The target is a winged helix-turn-helix transcriptional regulator from Bacillota.

Target sequence: MNTEEAQCPIETTLRMINGKWKLRIIKELLHSNIRFGQILKNIPDISPKVLSQQLKEMEEDGIIERIVISEMPPNVEYVLTDMGESLLNVFKEIKRWGMFNLLNYEKKSVKCLQCRQCQDTKYNC

Starting minibinder sequence: NLNLKGGTRKERERAYDYDDDKDYLKMYKRRLKKDKKRLKKLKKQLKENKKKGGSKEEEEILKYAIKGYKRYIRRQKEKIKETKKEIKKQ

Structure prediction before any mutation:
């Protein structure tokens, strides 16, 4: 209900995925549906409080949802919605642009979202 | 991995697109295998729940989860098909 609402869909989309954590969370969810605790394990530098807040924002924005697997013991997985999955096409184009316009990517194959094992500092997968 | 530093801009872009799509294909196939394994486990859990006389509430949760995983599998199969098509164009 904010009157500052961006009219440019590019700005709106970038706000939904901005920050240090949301792309890394999307990366995890592209590879499998996983529980809160497993996301913490896979992104060891995020705190539980920050992860909880990030997931809440992403749910509110409609790019992830939860699926209940069992109640006893409690088991809830986080999942990309169809809307969230469709962001991959946007990321593919952003990556392509970076590969051909940014100097620090020459001479290397960069996988970004395709290889879960290529985290923040990996060169190749 | 294709060498991206030789050739014209157009040749480098084609090599990149090919390599990038092959890596996406690998990712989608890996994801599909994982989703199929989870679906199999959920179906087994449903059978075990019925055998043990488990609650109807747990049964409905498992059925809903199974339906969800069937949808995720379909989504991955479509991604694989589309990616193979893009690779053939290159």

All structures here are predicted, and every binding outcome is computed from them rather than measured.

## Mutant 1

Your budget only covers mutants that improve binding. Does Y16M+D20S qualify? It doesn't; predicted binding falls sharply.

On the binder's first helix, Y16 lies against target K95, R96, M99 and F100, whereas methionine reaches only M99. Serine gives up D20's salt bridge to target K95 and hydrogen bond to Q114. Either loss could matter. The starting design remains the baseline, on which the next mutant is built.

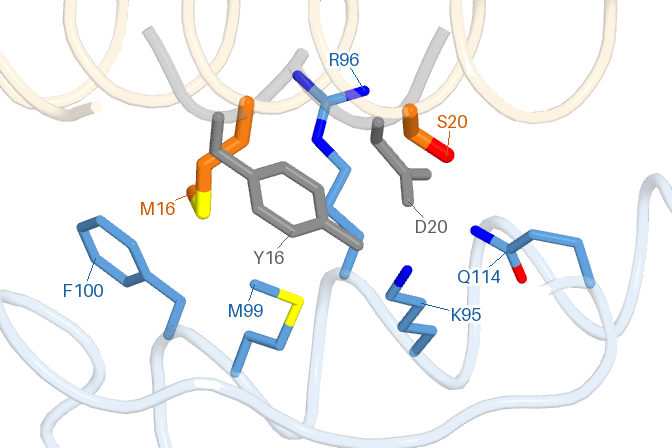
Y16M+D20S near target K95, R96, M99, F100 and Q114, with old side chains gray, new ones orange and target residues blue. These views use one predicted model apiece and draw its polar contacts as dashes; the text follows the consensus of the predictions, so the two can differ.

## Mutant 2

Would you regret ordering D20E+R38K? No, it improves predicted binding.

Both first-helix substitutions preserve charge and keep their salt bridges, position 20 to target K95 and position 38 to target E77. Some contacts with target Q114 disappear in this model, so the contacts don't explain the gain. Both substitutions enter the baseline.

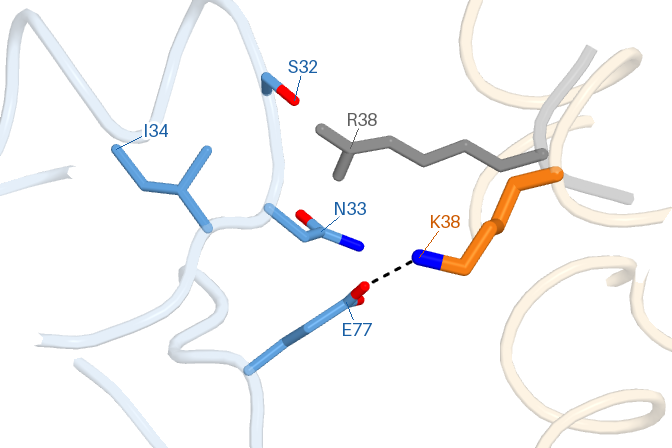
R38K near target S32, N33, I34 and E77.

## Mutant 3

What happens to binding with E20T+Q76E? It is predicted to weaken.

Threonine rests against target K92 but cannot replace the salt bridge to K95, a plausible cost. On the binder's second helix, Q76 only grazes target E85, and glutamate finds no lasting partner. The baseline stays.

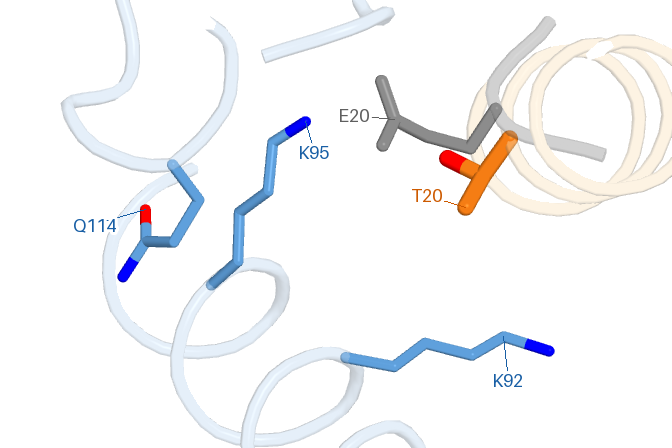
E20T near target K92, K95 and Q114.

## Mutant 4

Is E20P+R30K bad news for binding? Yes, the prediction is very bad news.

Proline removes the bridge to target K95 and may distort the first helix, since it lacks a backbone amide hydrogen. The binder shifts, and its R9 and E13 let go of target F100 and R96, respectively. Neither side chain at binder position 30 makes steady contact in this comparison. Both substitutions are dropped.

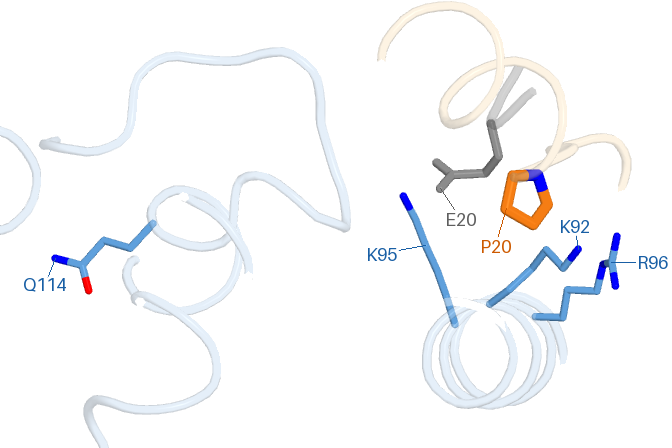
E20P near target K92, K95, R96 and Q114.

## Mutant 5

Does D17Y+R75M qualify for a budget reserved for better binders? It doesn't; computed binding goes down.

Tyrosine trades D17's salt bridge to target R96 for packing and hydrogen bonds around E93 and R96. On the second helix, methionine still touches target D82 and E85, but loses R75's salt bridges to them and its hydrogen bond to the target's L80 backbone. Added packing apparently cannot repay the lost charge pairs, and the baseline holds.

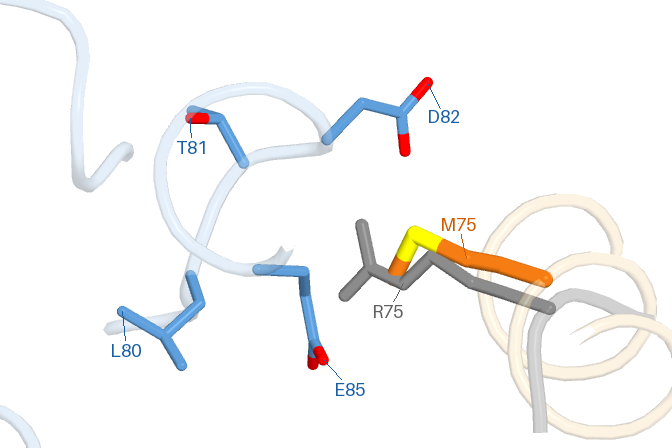
R75M near target L80, T81, D82 and E85.

## Mutant 6

Is E20I+K34R an order you would regret? Probably; modelled binding gets worse.

Like threonine, isoleucine leans on target K92 and forfeits the K95 bridge. Further along the first helix, R34 settles against target S32, while binder E13 loses target R96. The result again suggests that position 20 needs an acid. Neither substitution is kept.

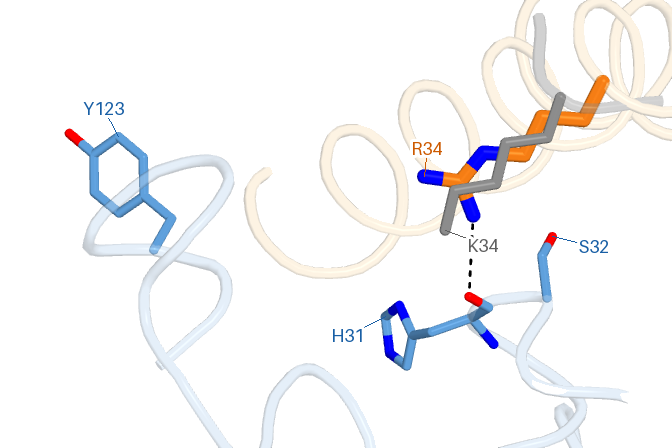
K34R near target H31, S32 and Y123.

## Mutant 7

What happens if we go with Y16K+A65L? Predicted binding becomes much weaker.

The mutant cannot be placed reliably on the target, so its contacts are unknown. Lysine removes a ring from target M99 and F100 and would bring positive charge near R96. Leucine adds second-helix bulk where A65 skims target I67, V68 and I69. Either could be responsible, and the baseline is unchanged.

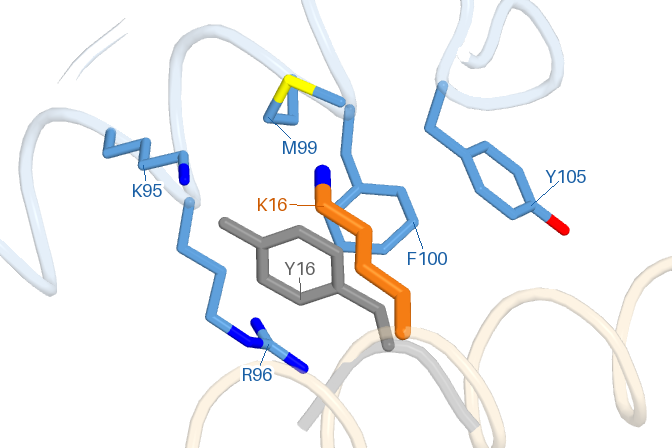
Y16K, overlaid on the baseline's pose, near target K95, R96, M99 and F100.

## Mutant 8

Does R31H+A65F spell bad news? Yes, modelled binding drops steeply.

On the first helix, R31 hydrogen-bonds to target N33 and the backbone of L29 and L30, and lies against H31 and S32. Histidine keeps only the contact with target H31. Phenylalanine meets target I67 and I69, but the binder moves and its K38 loses the bridge to target E77. Bulk at position 65 may push it out of place. The baseline stays.

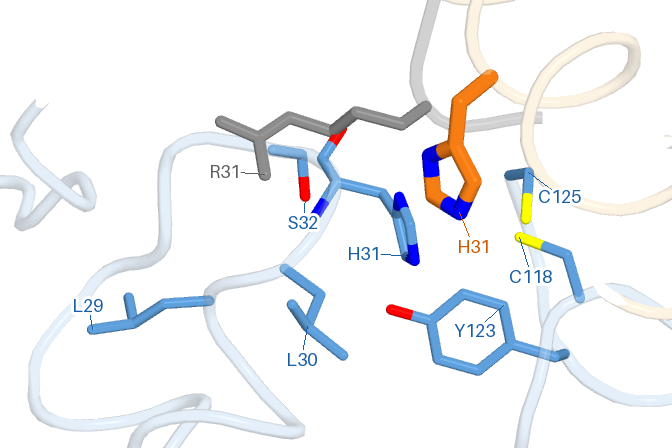
R31H near target L29, L30, H31 and S32.

## Mutant 9

If only improvements are worth buying, does R31H+E58Y qualify? It doesn't; predicted binding is about flat.

This time histidine retains most of arginine's contacts, including hydrogen bonds to target N33 and the L30 backbone. On the second helix, Y58 picks up target S70. Histidine's being tolerated here points toward A65F as the previous mutant's problem. Nothing is carried forward.

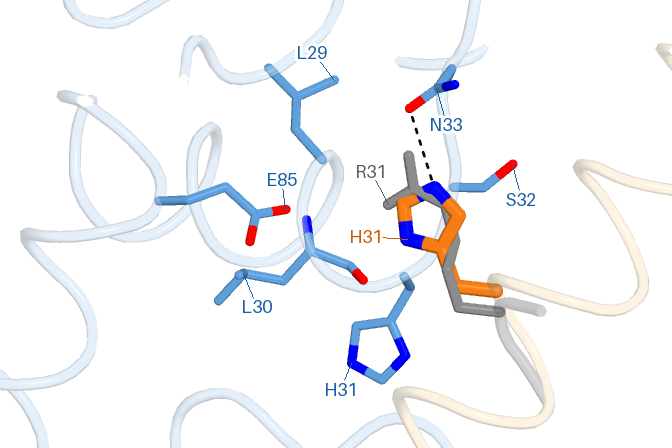
R31H near target L29, L30, H31, S32 and N33.

## Mutant 10

Would ordering Y24W+R31K be cause for regret? No, computed binding improves.

On the first helix, tryptophan keeps tyrosine's contacts with target L88 and K92 and extends to L113 and Q114. Lysine loses arginine's backbone hydrogen bonds but fits along target L30, H31 and S32, still bonding to N33. Binder K34, Y69 and Y72 also gain contacts. This mutant alone cannot divide the credit, and both substitutions join the baseline.

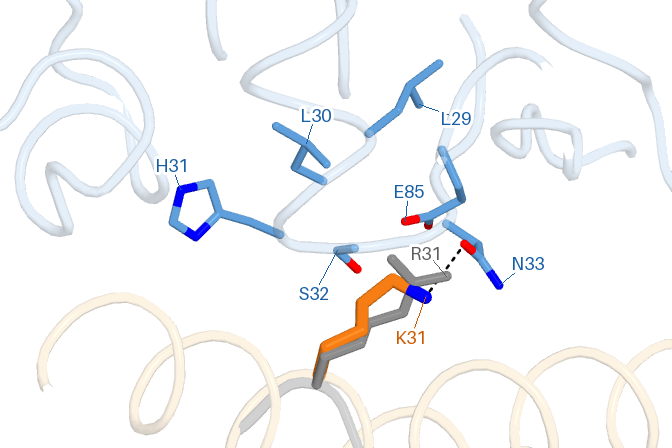
R31K near target L29, L30, H31, S32 and N33.

## Mutant 11

What does K5L+Y69L do to binding? It weakens it, according to the prediction.

On the second helix, Y69 hydrogen-bonds to target N33 and E77 and sits against I67. Leucine, with neither hydroxyl nor ring, hardly reaches N33. That loss probably outweighs the new contact between L5, in a binder loop, and target K107. The baseline holds.

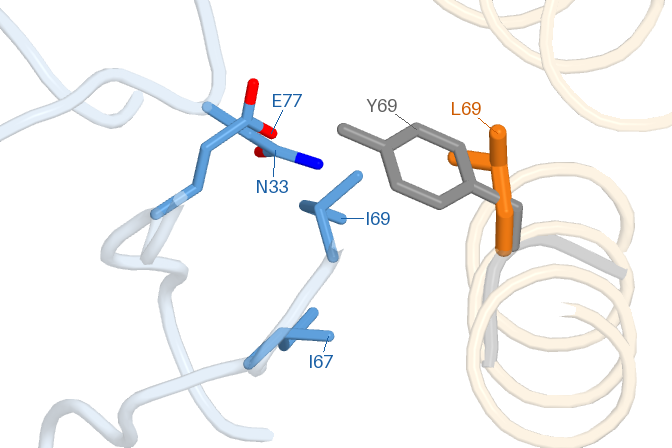
Y69L near target N33, I67, I69 and E77.

## Mutant 12

Is D17Y+Y69P bad news for the binder? Yes, predicted binding is far worse.

Y17 again exchanges a salt bridge for hydrogen bonds and packing with target E93 and R96. Proline loses all of Y69's contacts and may disrupt the second helix, which could explain a steeper fall than with leucine. Both substitutions are dropped.

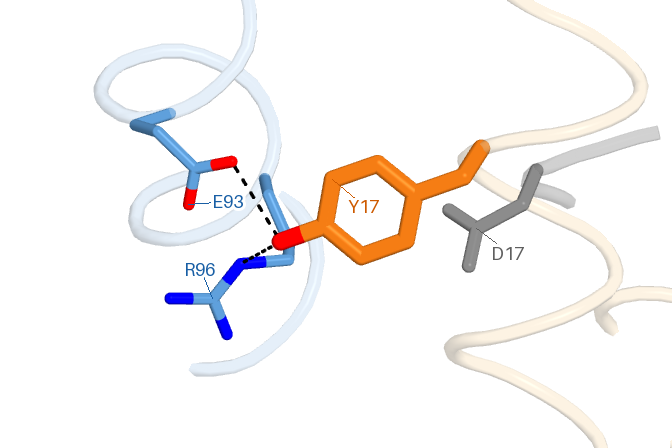
D17Y near target E93 and R96.

## Mutant 13

Does K31Y+Q76R earn a place in a budget for improvements only? It doesn't; modelled binding goes down sharply.

Tyrosine stays against target L30 and H31 but loses S32 and the hydrogen bond to N33. Binder R76 gains a salt bridge to target E85, without rescuing the mutant. A large ring may fit this target loop less well than lysine, arginine or the smaller histidine. The baseline stays.

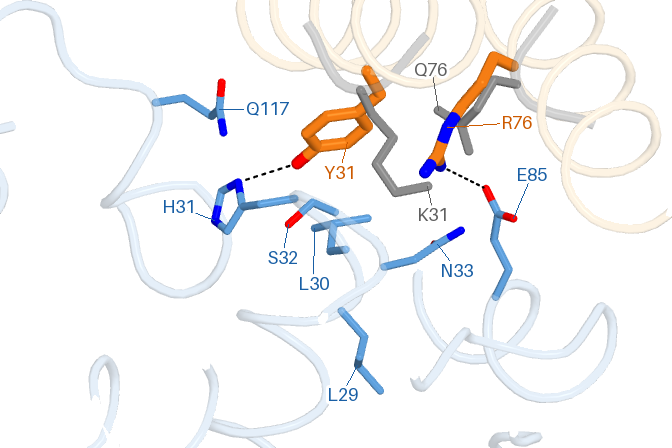
K31Y+Q76R near target L30, H31, S32, N33 and E85.

## Mutant 14

Might you regret ordering Y16M+I61Q? Probably; binding is expected to get worse.

Methionine touches target M99 and F100 but misses R96. On the second helix, polar glutamine loosens I61's packing against target V68 and E71. Both substitutions reduce packing at their own sites, so either may contribute. Neither is kept.

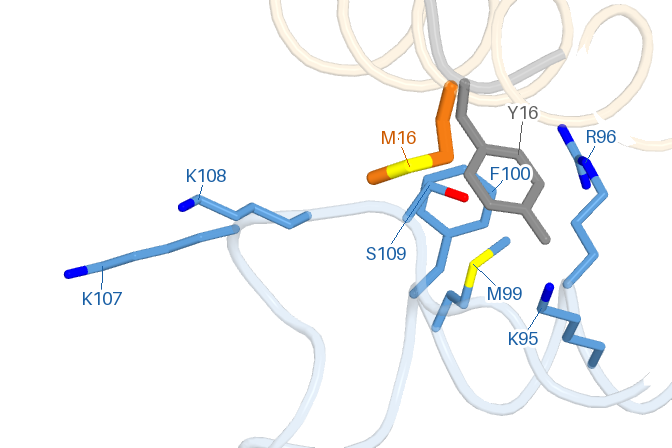
Y16M near target K95, R96, M99 and F100.

## Mutant 15

What happens to binding with Y16F+E57K? Very little; the prediction is roughly unchanged.

Phenylalanine covers target R96, M99 and F100 and adds K95 and Y105, suggesting that the ring matters more than tyrosine's hydroxyl. On the second helix, K57 forms a new salt bridge to target E71 with no evident net benefit. The baseline is retained.

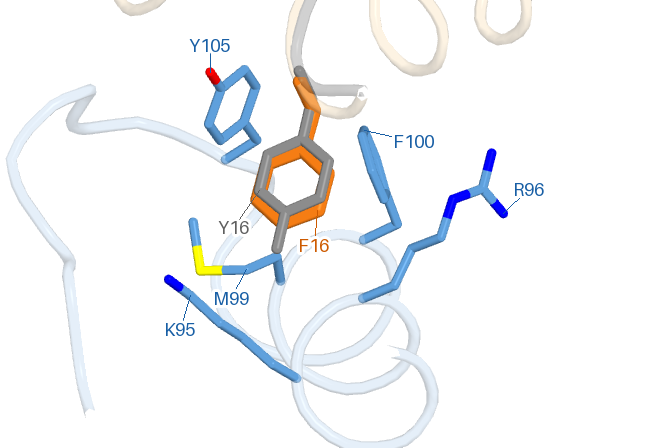
Y16F near target K95, R96, M99, F100 and Y105.

## Mutant 16

Would N1S+D23S be bad news? No, the prediction is neither good nor bad.

The binder's first residue only brushes target S109 in either form. On the first helix, S23 still touches target K111 but lacks D23's salt bridge, so that charge pair appears dispensable. The baseline stays.

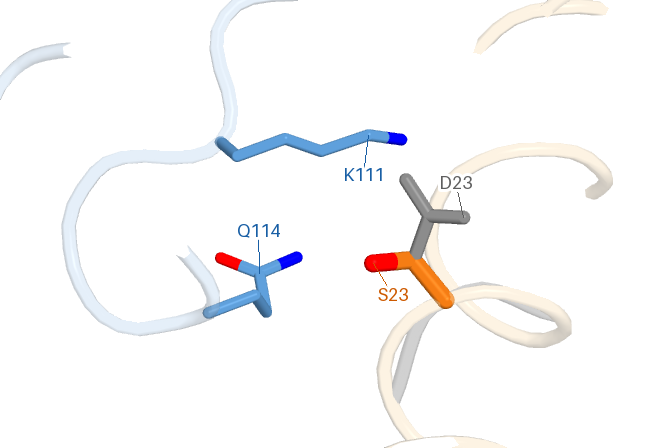
D23S near target K111 and Q114.

## Mutant 17

With money only for stronger binders, does L4F+W24Y qualify? It doesn't; computed binding is about level.

In the binder's opening loop, F4 loses a marginal contact with target K107. Tyrosine at position 24 gives up target L113 but keeps L88, K92 and Q114. Either ring seems adequate, hinting that R31K mattered more in mutant 10, though no mutant isolates it. Neither substitution is adopted.

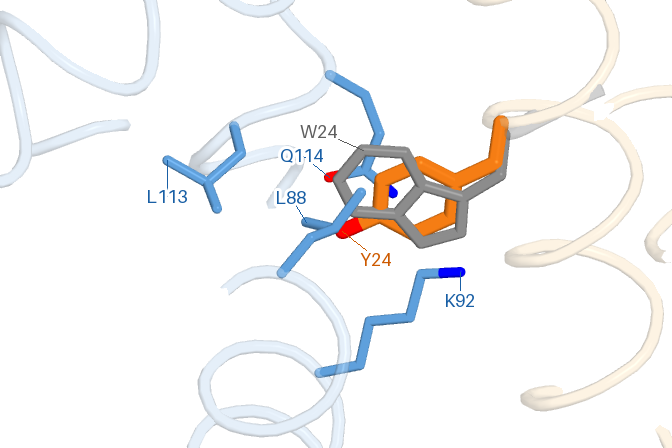
W24Y near target L88, K92, L113 and Q114.

## Mutant 18

Is R9L+M27F something you would regret ordering? Probably; predicted binding declines.

Both sit on the first helix. Leucine maintains R9's contact with target F100, and phenylalanine keeps target L30 and H31 while adding Q114. However, binder W24 loses target L113, and binder K31 loses target L30 and S32, so the ring may crowd its neighbors. The baseline holds.

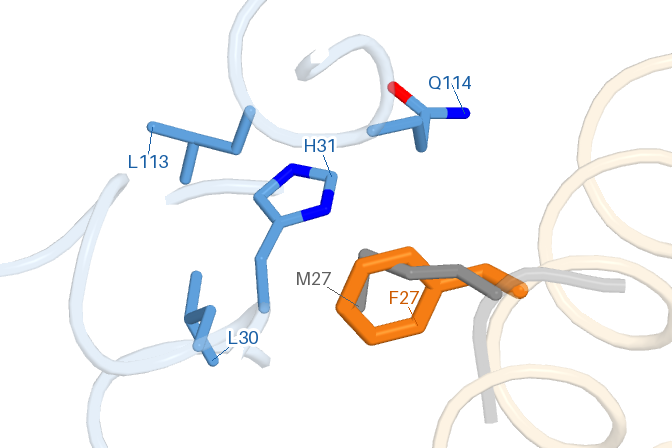
M27F near target L30, H31, L113 and Q114.

## What the predictions favor

The best design is mutant 10, which carries D20E+Y24W+R31K+R38K. It has a confidently modelled interface and is predicted to bind better than the start.

Final sequence: NLNLKGGTRKERERAYDYDEDKDWLKMYKRKLKKDKKKLKKLKKQLKENKKKGGSKEEEEILKYAIKGYKRYIRRQKEKIKETKKEIKKQ

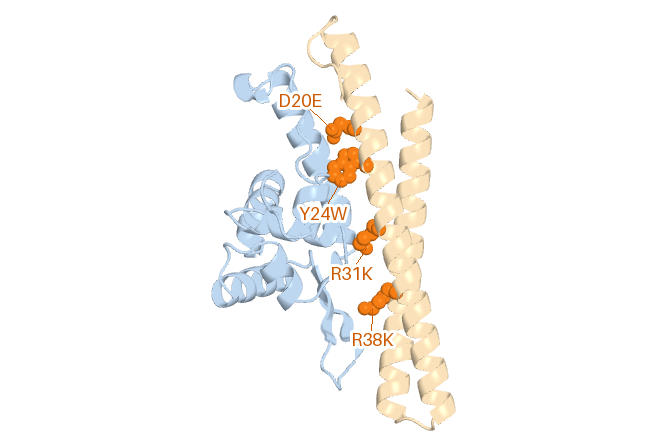
The whole final complex, with the target pale blue, the binder pale orange and side chains that differ from the start as orange spheres.

Because substitutions come in pairs, preferences at single positions are inferences. Along the binder's first helix, the predictions favor an aromatic ring at 16 against target R96, M99 and F100, an acid at 20 facing target K95, and tryptophan or tyrosine at 24 against target L88 and K92. Position 31 does best with a side chain that follows the target's L30–S32 stretch and hydrogen-bonds to N33, as lysine does. The best design also keeps aspartate at 17 for target R96, flexible methionine at 27 and a positive charge at 38 for target E77.

On the second helix, they favor hydrophobic isoleucine at 61, small alanine at 65, tyrosine at 69 to bond with target N33 and E77, and arginine at 75 to pair with target D82 and E85.

They disfavor proline within either helix, bulky replacements at 27 and 65, tyrosine at 31, and trading the salt bridges at 17, 20 or 75 for packing. A new contact seldom raises predicted binding when it comes at the expense of these interactions.